The starting design is a 116-residue nanobody directed at an acyl carrier protein from Flavobacteriaceae. All structures and binding effects described here are computational predictions, with no experimental measurement behind them.

Target sequence: MDTLKILDTIKDGLLDSIPNIAKEQIQLEAHLKNDLGIDSLSSMFFLTYLEDHIHGFEVNADTIEARHFNTLQTIYDYVLSELKVNTSVSVH

Starting nanobody: EVQLVESGGGQVETGGSLRLSCQASGSTSGIQLIAWFRQRPGKEREFVATIGMDDGDTTYGSSVKGRFTISRDNAKSTVYLQMNSLKPEDTAVYYCYAGEGWVRSWGQGTQVTVSS

A model of the two together, with the target as the first chain:
Amino acid sequence: MDTLKILDTIKDGLLDSIPNIAKEQIQLEAHLKNDLGIDSLSSMFFLTYLEDHIHGFEVNADTIEARHFNTLQTIYDYVLSELKVNTSVSVH
Amino acid sequence: EVQLVESGGGQVETGGSLRLSCQASGSTSGIQLIAWFRQRPGKEREFVATIGMDDGDTTYGSSVKGRFTISRDNAKSTVYLQMNSLKPEDTAVYYCYAGEGWVRSWGQGTQVTVSS
């Protein structure tokens, strides 16, 4: 999956998971909690969406920190970082 | 680290009932919600139900609302999914999920099979 499609998939995940937001609100600098209103329930839906729709991505309990999910930009950076780790390990 | 163990799956006829259990162990005090998902053959994972660990608020997927009930015991170590009025379309592997912030755990899954 190319990097532009990954970003679009992340945006679609936020739209699918957080009620009452519009795609225009989902800018790179948008804060998930403060600007988009993510909570525990929508976080569950969002993480599940990412793992189901971004091939090779899983949230890694050893690397994940709260700051990775502050904004669309930081989520994108975290997803790309984890995909490189998974690709380097060559799981099959 | 949180470990989740599902139980209660099996075979049942259409119209029947089953009760699934999810027992959480390990570092469980920070869990914010517990949920059930299912995966039907050839389909993506589907949200079934969730219960908030602090407030007890429940949310259900549209395909199960009115037929399934999520609850937890008084000791808050086990979460249940009571499944009534089962249909063949409910045939799936059912997974327990626990969330704490951006950290999550999945159980191994338990098979539910609903025969015609």

Residues are numbered sequentially along each chain, not by an antibody scheme. The nanobody sits against a largely hydrophobic helical face. Its L33, A35, F37, F47 and Y97 gather around target M44, while W102 in CDR3 reaches a patch including target I38, F46, L47 and F69. Binder R45 forms salt bridges with target E51 and D52, and binder R104 also pairs with E51.

Mutations are always in the binder. Each candidate is built from and compared with the reference, the best design so far.

## Candidate 1: G52K and R104P

Together, G52K in CDR2 and R104P in CDR3 are predicted to improve binding. Where glycine had no lasting contact, K52 grazes target D39, S40 and L41. Proline gives up arginine's contacts with target L47 and E51, salt bridge included, and rests against target V59. Binder W106 also gains target T48. Proline may hold the loop in a useful shape, but neither mutation can be credited alone. Both enter the reference.

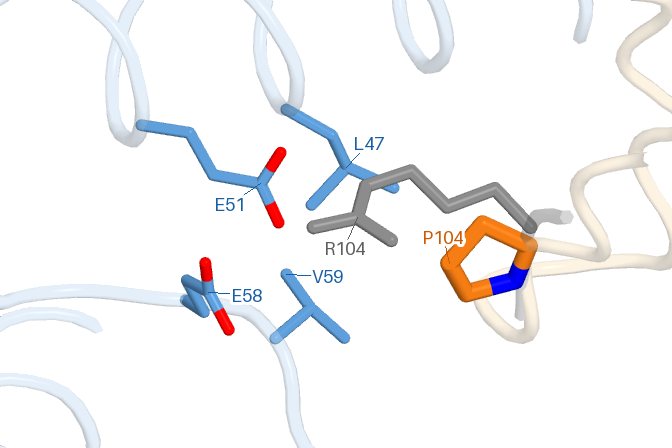
R104P near target L47, E51 and V59, with the old side chain in gray, the new one in orange and target residues in blue. The close-ups each come from a single predicted structure, whose polar contacts are dashed; the discussion ignores those that don't recur across predictions.

## Candidate 2: L33F and W102G

Predicted affinity falls sharply with L33F in CDR1 and W102G in CDR3. Previously, L33 lay against target S40 and M44, and W102 against target L32, I38, S43, F46, L47 and F69. The mutant cannot be placed reliably, so its contacts are unknown. Removing a large ring from a hydrophobic patch is a plausible cause, though F33 could also crowd its neighbors. The reference stands.

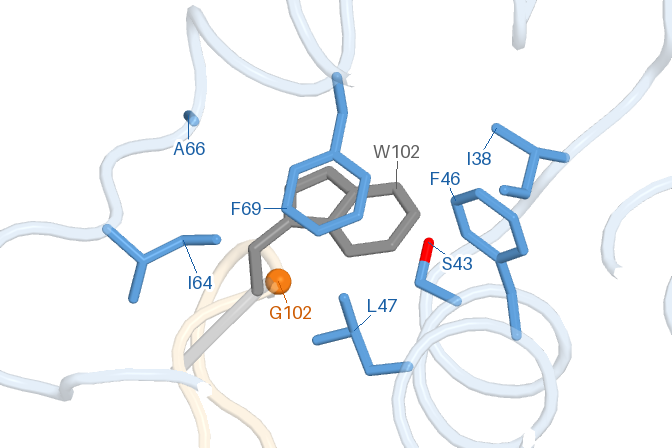
W102G with target I38, S43, F46, L47 and F69.

## Candidate 3: G99L

G99L in CDR3 is predicted to stabilize the complex. Glycine made no persistent contact, whereas leucine reaches target S43 and M44, probably filling empty space beside the methionine. That appears to outweigh the lost contacts of binder A35 with target M44, R45 with target E51 and W102 with target I38. L99 is carried forward.

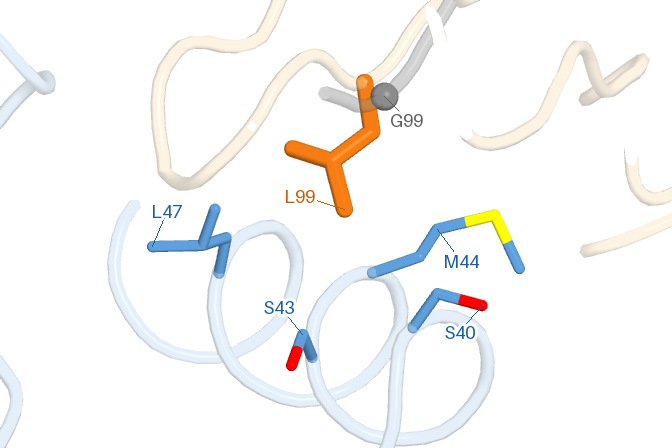
G99L beside target S40, S43, M44 and L47.

## Candidate 4: T59S and Y97V

Combining T59S in CDR2 with Y97V in CDR3 is expected to hurt. Both side chains shrink: serine only brushes target L41, which threonine lay against, and valine keeps target M44 but loses T48. Binder F47 and T50 also lose target M44, and L99 loses target S43. New contacts, including a hydrogen bond from binder E44 to target H53, apparently fail to offset the thinner packing. Neither mutation is kept.

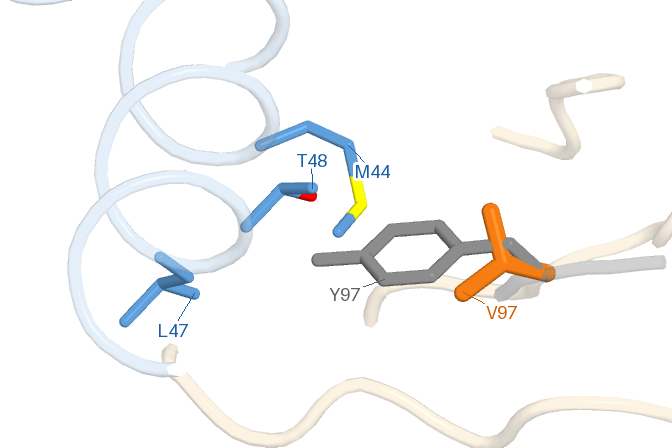
Y97V with target M44, L47 and T48.

## Candidate 5: W102I

W102I is predicted to be neutral. Tryptophan touched target S43, L47 and F69; isoleucine keeps F69 and shifts toward target I64, E65 and A66. Binder R45 regains its salt bridge with target E51, and L99 reaches target S40. One set of contacts seems to substitute for another, and the reference keeps W102.

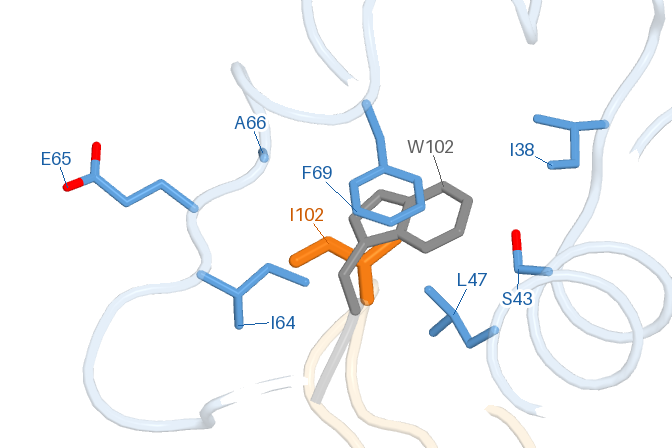
W102I among target S43, L47, I64, A66 and F69.

## Candidate 6: L99Y

L99Y is predicted to impair binding. Tyrosine retains leucine's contacts with target S43 and M44 and adds S40 and L47, while binder A35 and W102 also gain contacts. These additions do not explain the decline. Perhaps the rigid ring or its hydroxyl fits poorly in a space that suits leucine, which stays.

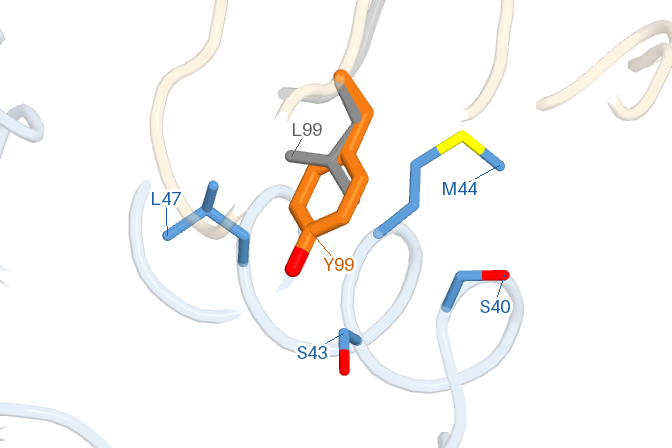
L99Y near target S40, S43, M44 and L47.

## Candidate 7: Y97F

Predicted affinity holds steady with Y97F. Phenylalanine meets target M44 and T48 just as tyrosine did, and binder W102 picks up target I38 and F46. The hydroxyl therefore seems to contribute little. With no clear gain, Y97 remains.

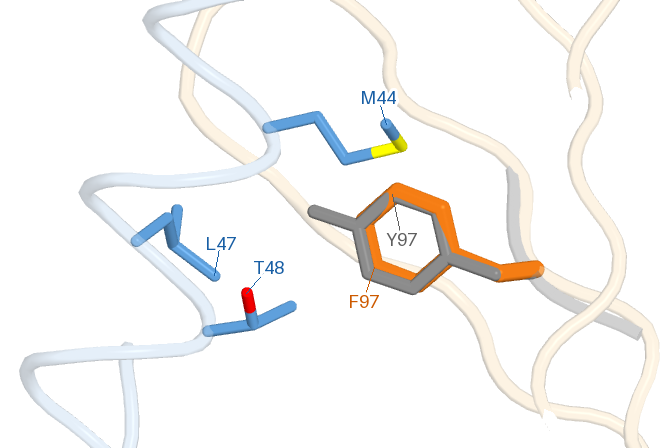
Y97F alongside target M44, L47 and T48.

## Candidate 8: V103L

V103L in CDR3 is expected to help. Both side chains lie against A61 in a target loop, but neighboring binder W102 now also reaches target I38 and I64. The longer leucine may cover the alanine better and help settle the tryptophan into its patch. L103 joins the reference.

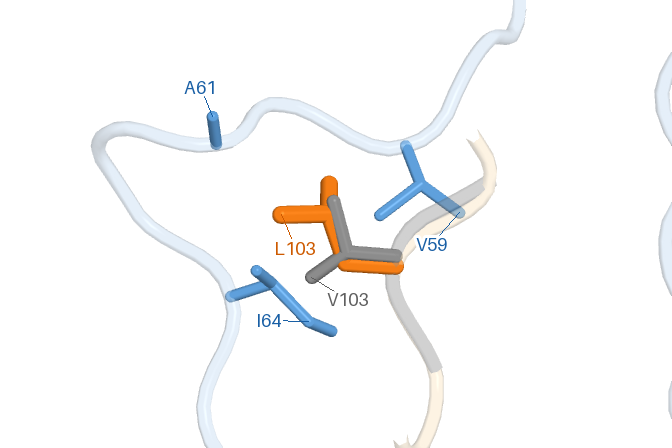
V103L near target V59, A61 and I64.

## Candidate 9: T50I and P104V

The pair T50I in CDR2 and P104V in CDR3 is predicted to be strongly deleterious. Isoleucine keeps threonine's contact with target M44 and adds L41, while valine touches target V59 as proline did. Nothing in these contacts accounts for so large a drop. Crowding at position 50 and the loss of proline's backbone constraint are both possible. The pair is discarded.

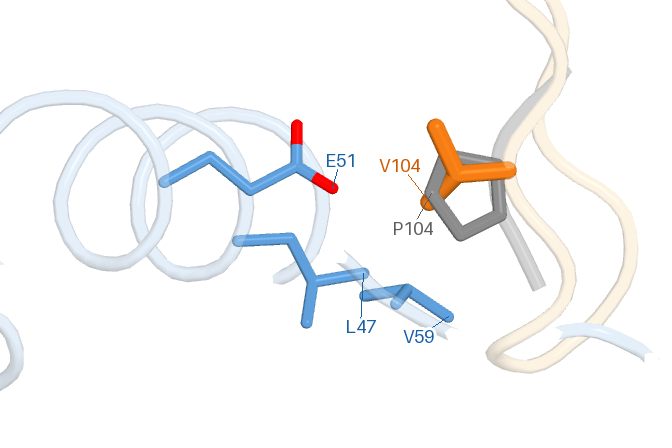
P104V with target L47, E51 and V59.

## Candidate 10: W102I

On the reference that now carries L103, W102I is predicted to destabilize the complex. Isoleucine keeps target I64 and F69 and adds A66, but gives up I38, S43 and L47. The same mutation was predicted to be neutral earlier, so its effect depends on context. With L103 beside it, tryptophan spans more of the patch and probably has more to lose. W102 is retained.

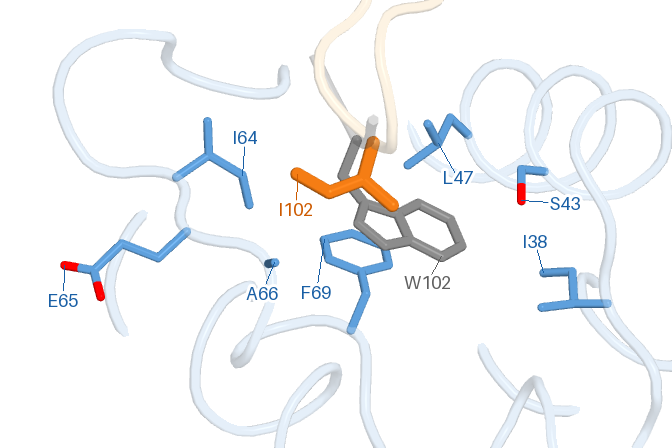
W102I among target I38, S43, L47, I64 and F69.

## Candidate 11: Y97W

Y97W leaves predicted affinity about the same. The larger ring keeps target M44 and T48 and adds L47, but binder L99 loses target S43 and M44. The gain at one position may be canceled at the other. The reference is unchanged.

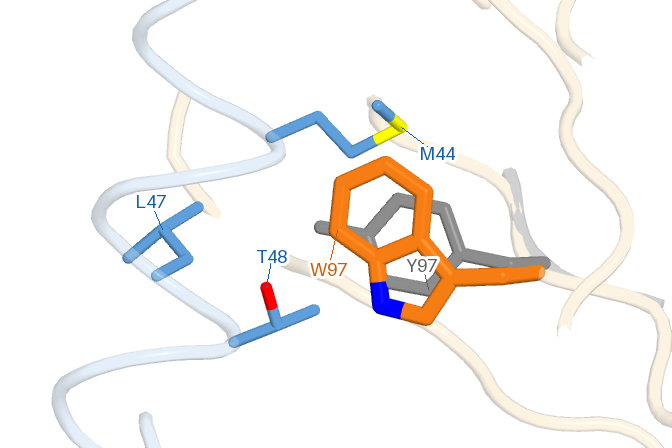
Y97W with target M44, L47 and T48.

## Candidate 12: K52E

The charge reversal K52E is expected neither to help nor to hurt. Lysine skimmed target D39 and S40, glutamate skims S40 and L41, and binder Q32 gains a hydrogen bond to target S40. This tolerance argues against an important attraction between K52 and the target's aspartate. K52 stays.

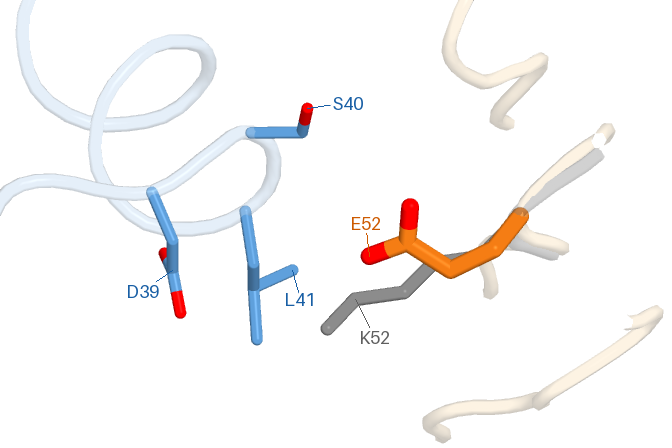
K52E near target D39, S40 and L41.

## Candidate 13: L103D

With L103D, predicted affinity falls. Leucine sat firmly against target A61, which aspartate hardly reaches. A short, charged side chain prefers water and is probably a poor partner for alanine's methyl group. The reference keeps leucine.

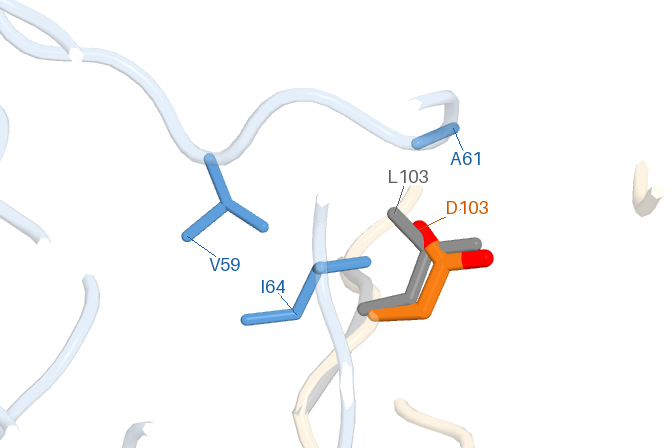
L103D near target V59, A61 and I64.

## Candidate 14: K52R and L103G

K52R with L103G is predicted to impair binding. Arginine makes only a glancing contact with target S40, losing lysine's faint one with D39. Glycine leaves target A61 altogether, and binder W106 loses a hydrogen bond to target E51. Given the earlier single mutations at these positions, L103G is the likelier cause, although it is not tested alone. Neither is adopted.

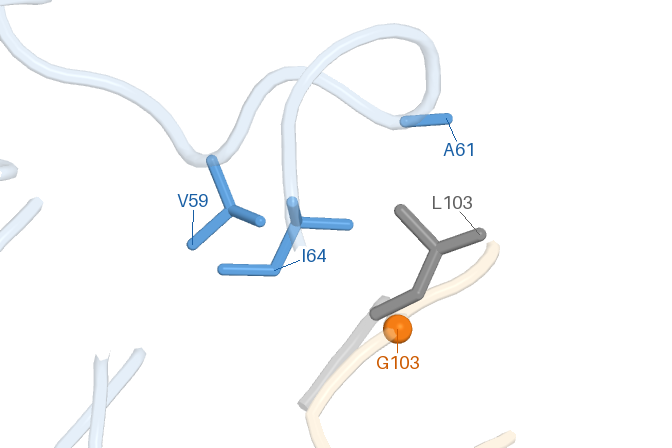
L103G with target V59, A61 and I64.

## Candidate 15: P104T

P104T is predicted to be deleterious. Threonine leaves target V59 for L47, and binder L99 gains target S40. The shift suggests that CDR3 sits differently once proline's ring no longer restrains the backbone. P104 remains.

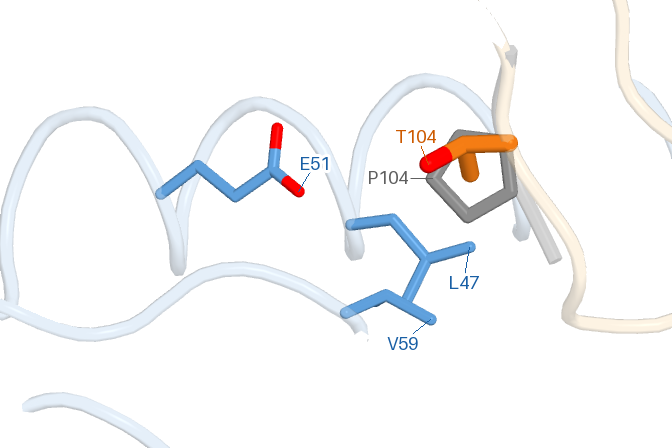
P104T near target L47, E51 and V59.

## Candidate 16: P104L

P104L is expected to hurt. Leucine also trades target V59 for L47. Binder A35, R45 and L99 gain contacts, but T50 loses target M44, and Y97 loses both M44 and T48. Since polar and nonpolar replacements alike fare worse, proline's shape probably matters more than its hydrophobicity. The reference stands.

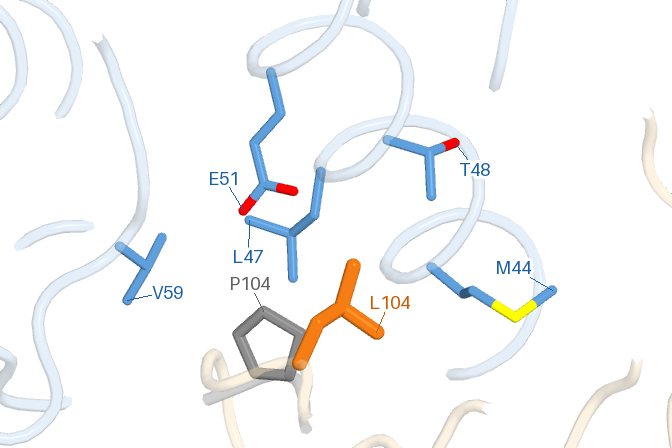
P104L with target M44, L47, T48, E51 and V59.

## Candidate 17: A35V and K52M

A35V in CDR1 and K52M in CDR2 are together predicted to destabilize the complex. Valine presses against target M44, which alanine only grazed, and methionine sits closer to target S40 than lysine did. Binder Q32 gains a hydrogen bond to target S40, but T50 loses target M44 and W102 loses target I38. Extra bulk at position 35 may disturb its neighbors, though the two mutations cannot be separated. Both are dropped.

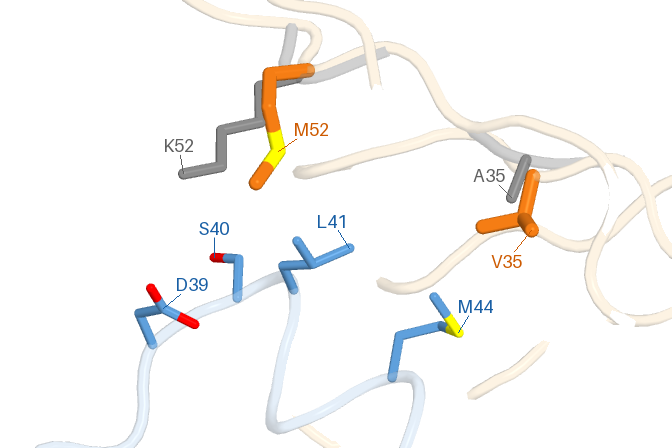
K52M and A35V near target D39, S40, L41 and M44.

## Candidate 18: L33V and A35N

L33V and A35N, both in CDR1, are predicted to impair binding severely. Valine keeps leucine's contacts with target S40 and M44, and asparagine meets M44 more closely than alanine did. Binder T50 gains target L41 and W102 gains target F46, so the contacts leave the drop unexplained. Burying a polar amide beside methionine could be costly, as could shortening residue 33. The reference is kept.

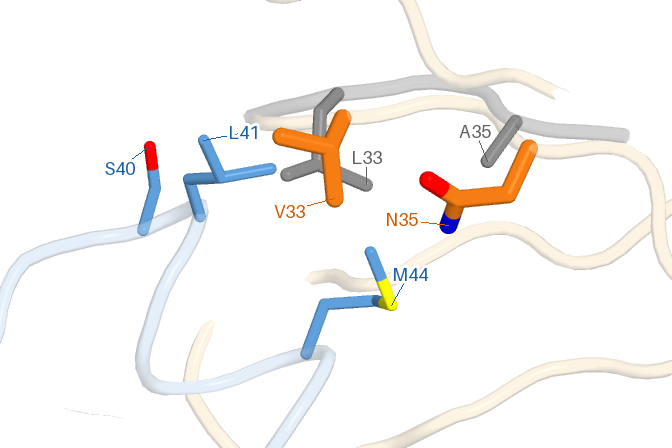
L33V and A35N with target S40, L41 and M44.

## Candidate 19: D57S

D57S in CDR2 is predicted to be neutral. Neither side chain makes a sustained contact with the target, which probably explains why removing the charge matters so little. D57 stays.

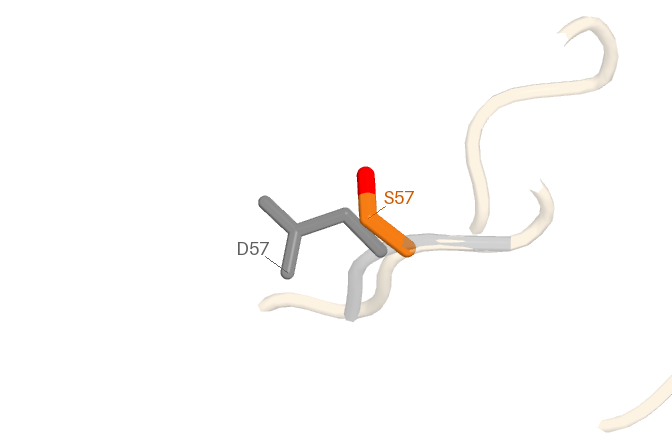
D57S, with no target residue close enough to be drawn.

## The resulting design

The best design is candidate 8, carrying G52K, G99L, V103L and R104P. Its interface is modeled with confidence, and its predicted binding is far better than that of the starting design.

Final nanobody: EVQLVESGGGQVETGGSLRLSCQASGSTSGIQLIAWFRQRPGKEREFVATIKMDDGDTTYGSSVKGRFTISRDNAKSTVYLQMNSLKPEDTAVYYCYALEGWLPSWGQGTQVTVSS

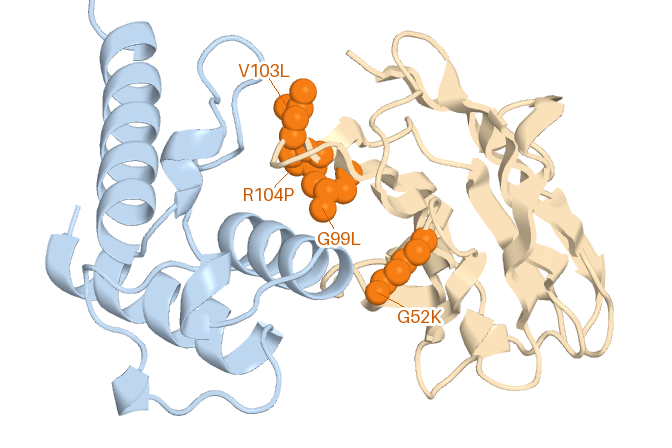
The whole final complex, with the target in pale blue, the binder in pale orange and side chains that differ from the start as orange spheres.

## What this target wants

The predictions favor a close, mostly nonpolar fit around target M44, supplied by binder L33, F37, F47, T50, Y97 and L99. Position 97 accepts any of the aromatic residues tried, while position 99 does better with leucine than with glycine or tyrosine.

Further along CDR3, they favor tryptophan at 102 for the patch around target I38, L47, I64 and F69, leucine at 103 against target A61, and proline at 104 against target V59. Binder R45 and W106 provide polar contacts with target E51, and R45 also pairs with target D52. Charge seems to matter little at binder positions 52 and 57.

The predictions argue against shrinking W102, putting aspartate at 103 or replacing P104. Changes at 33, 35 and 50 also call for caution, although these were tried only in pairs. Around target M44, added bulk or extra contacts do not reliably raise predicted affinity, so each side chain should be matched to the space its neighbors leave.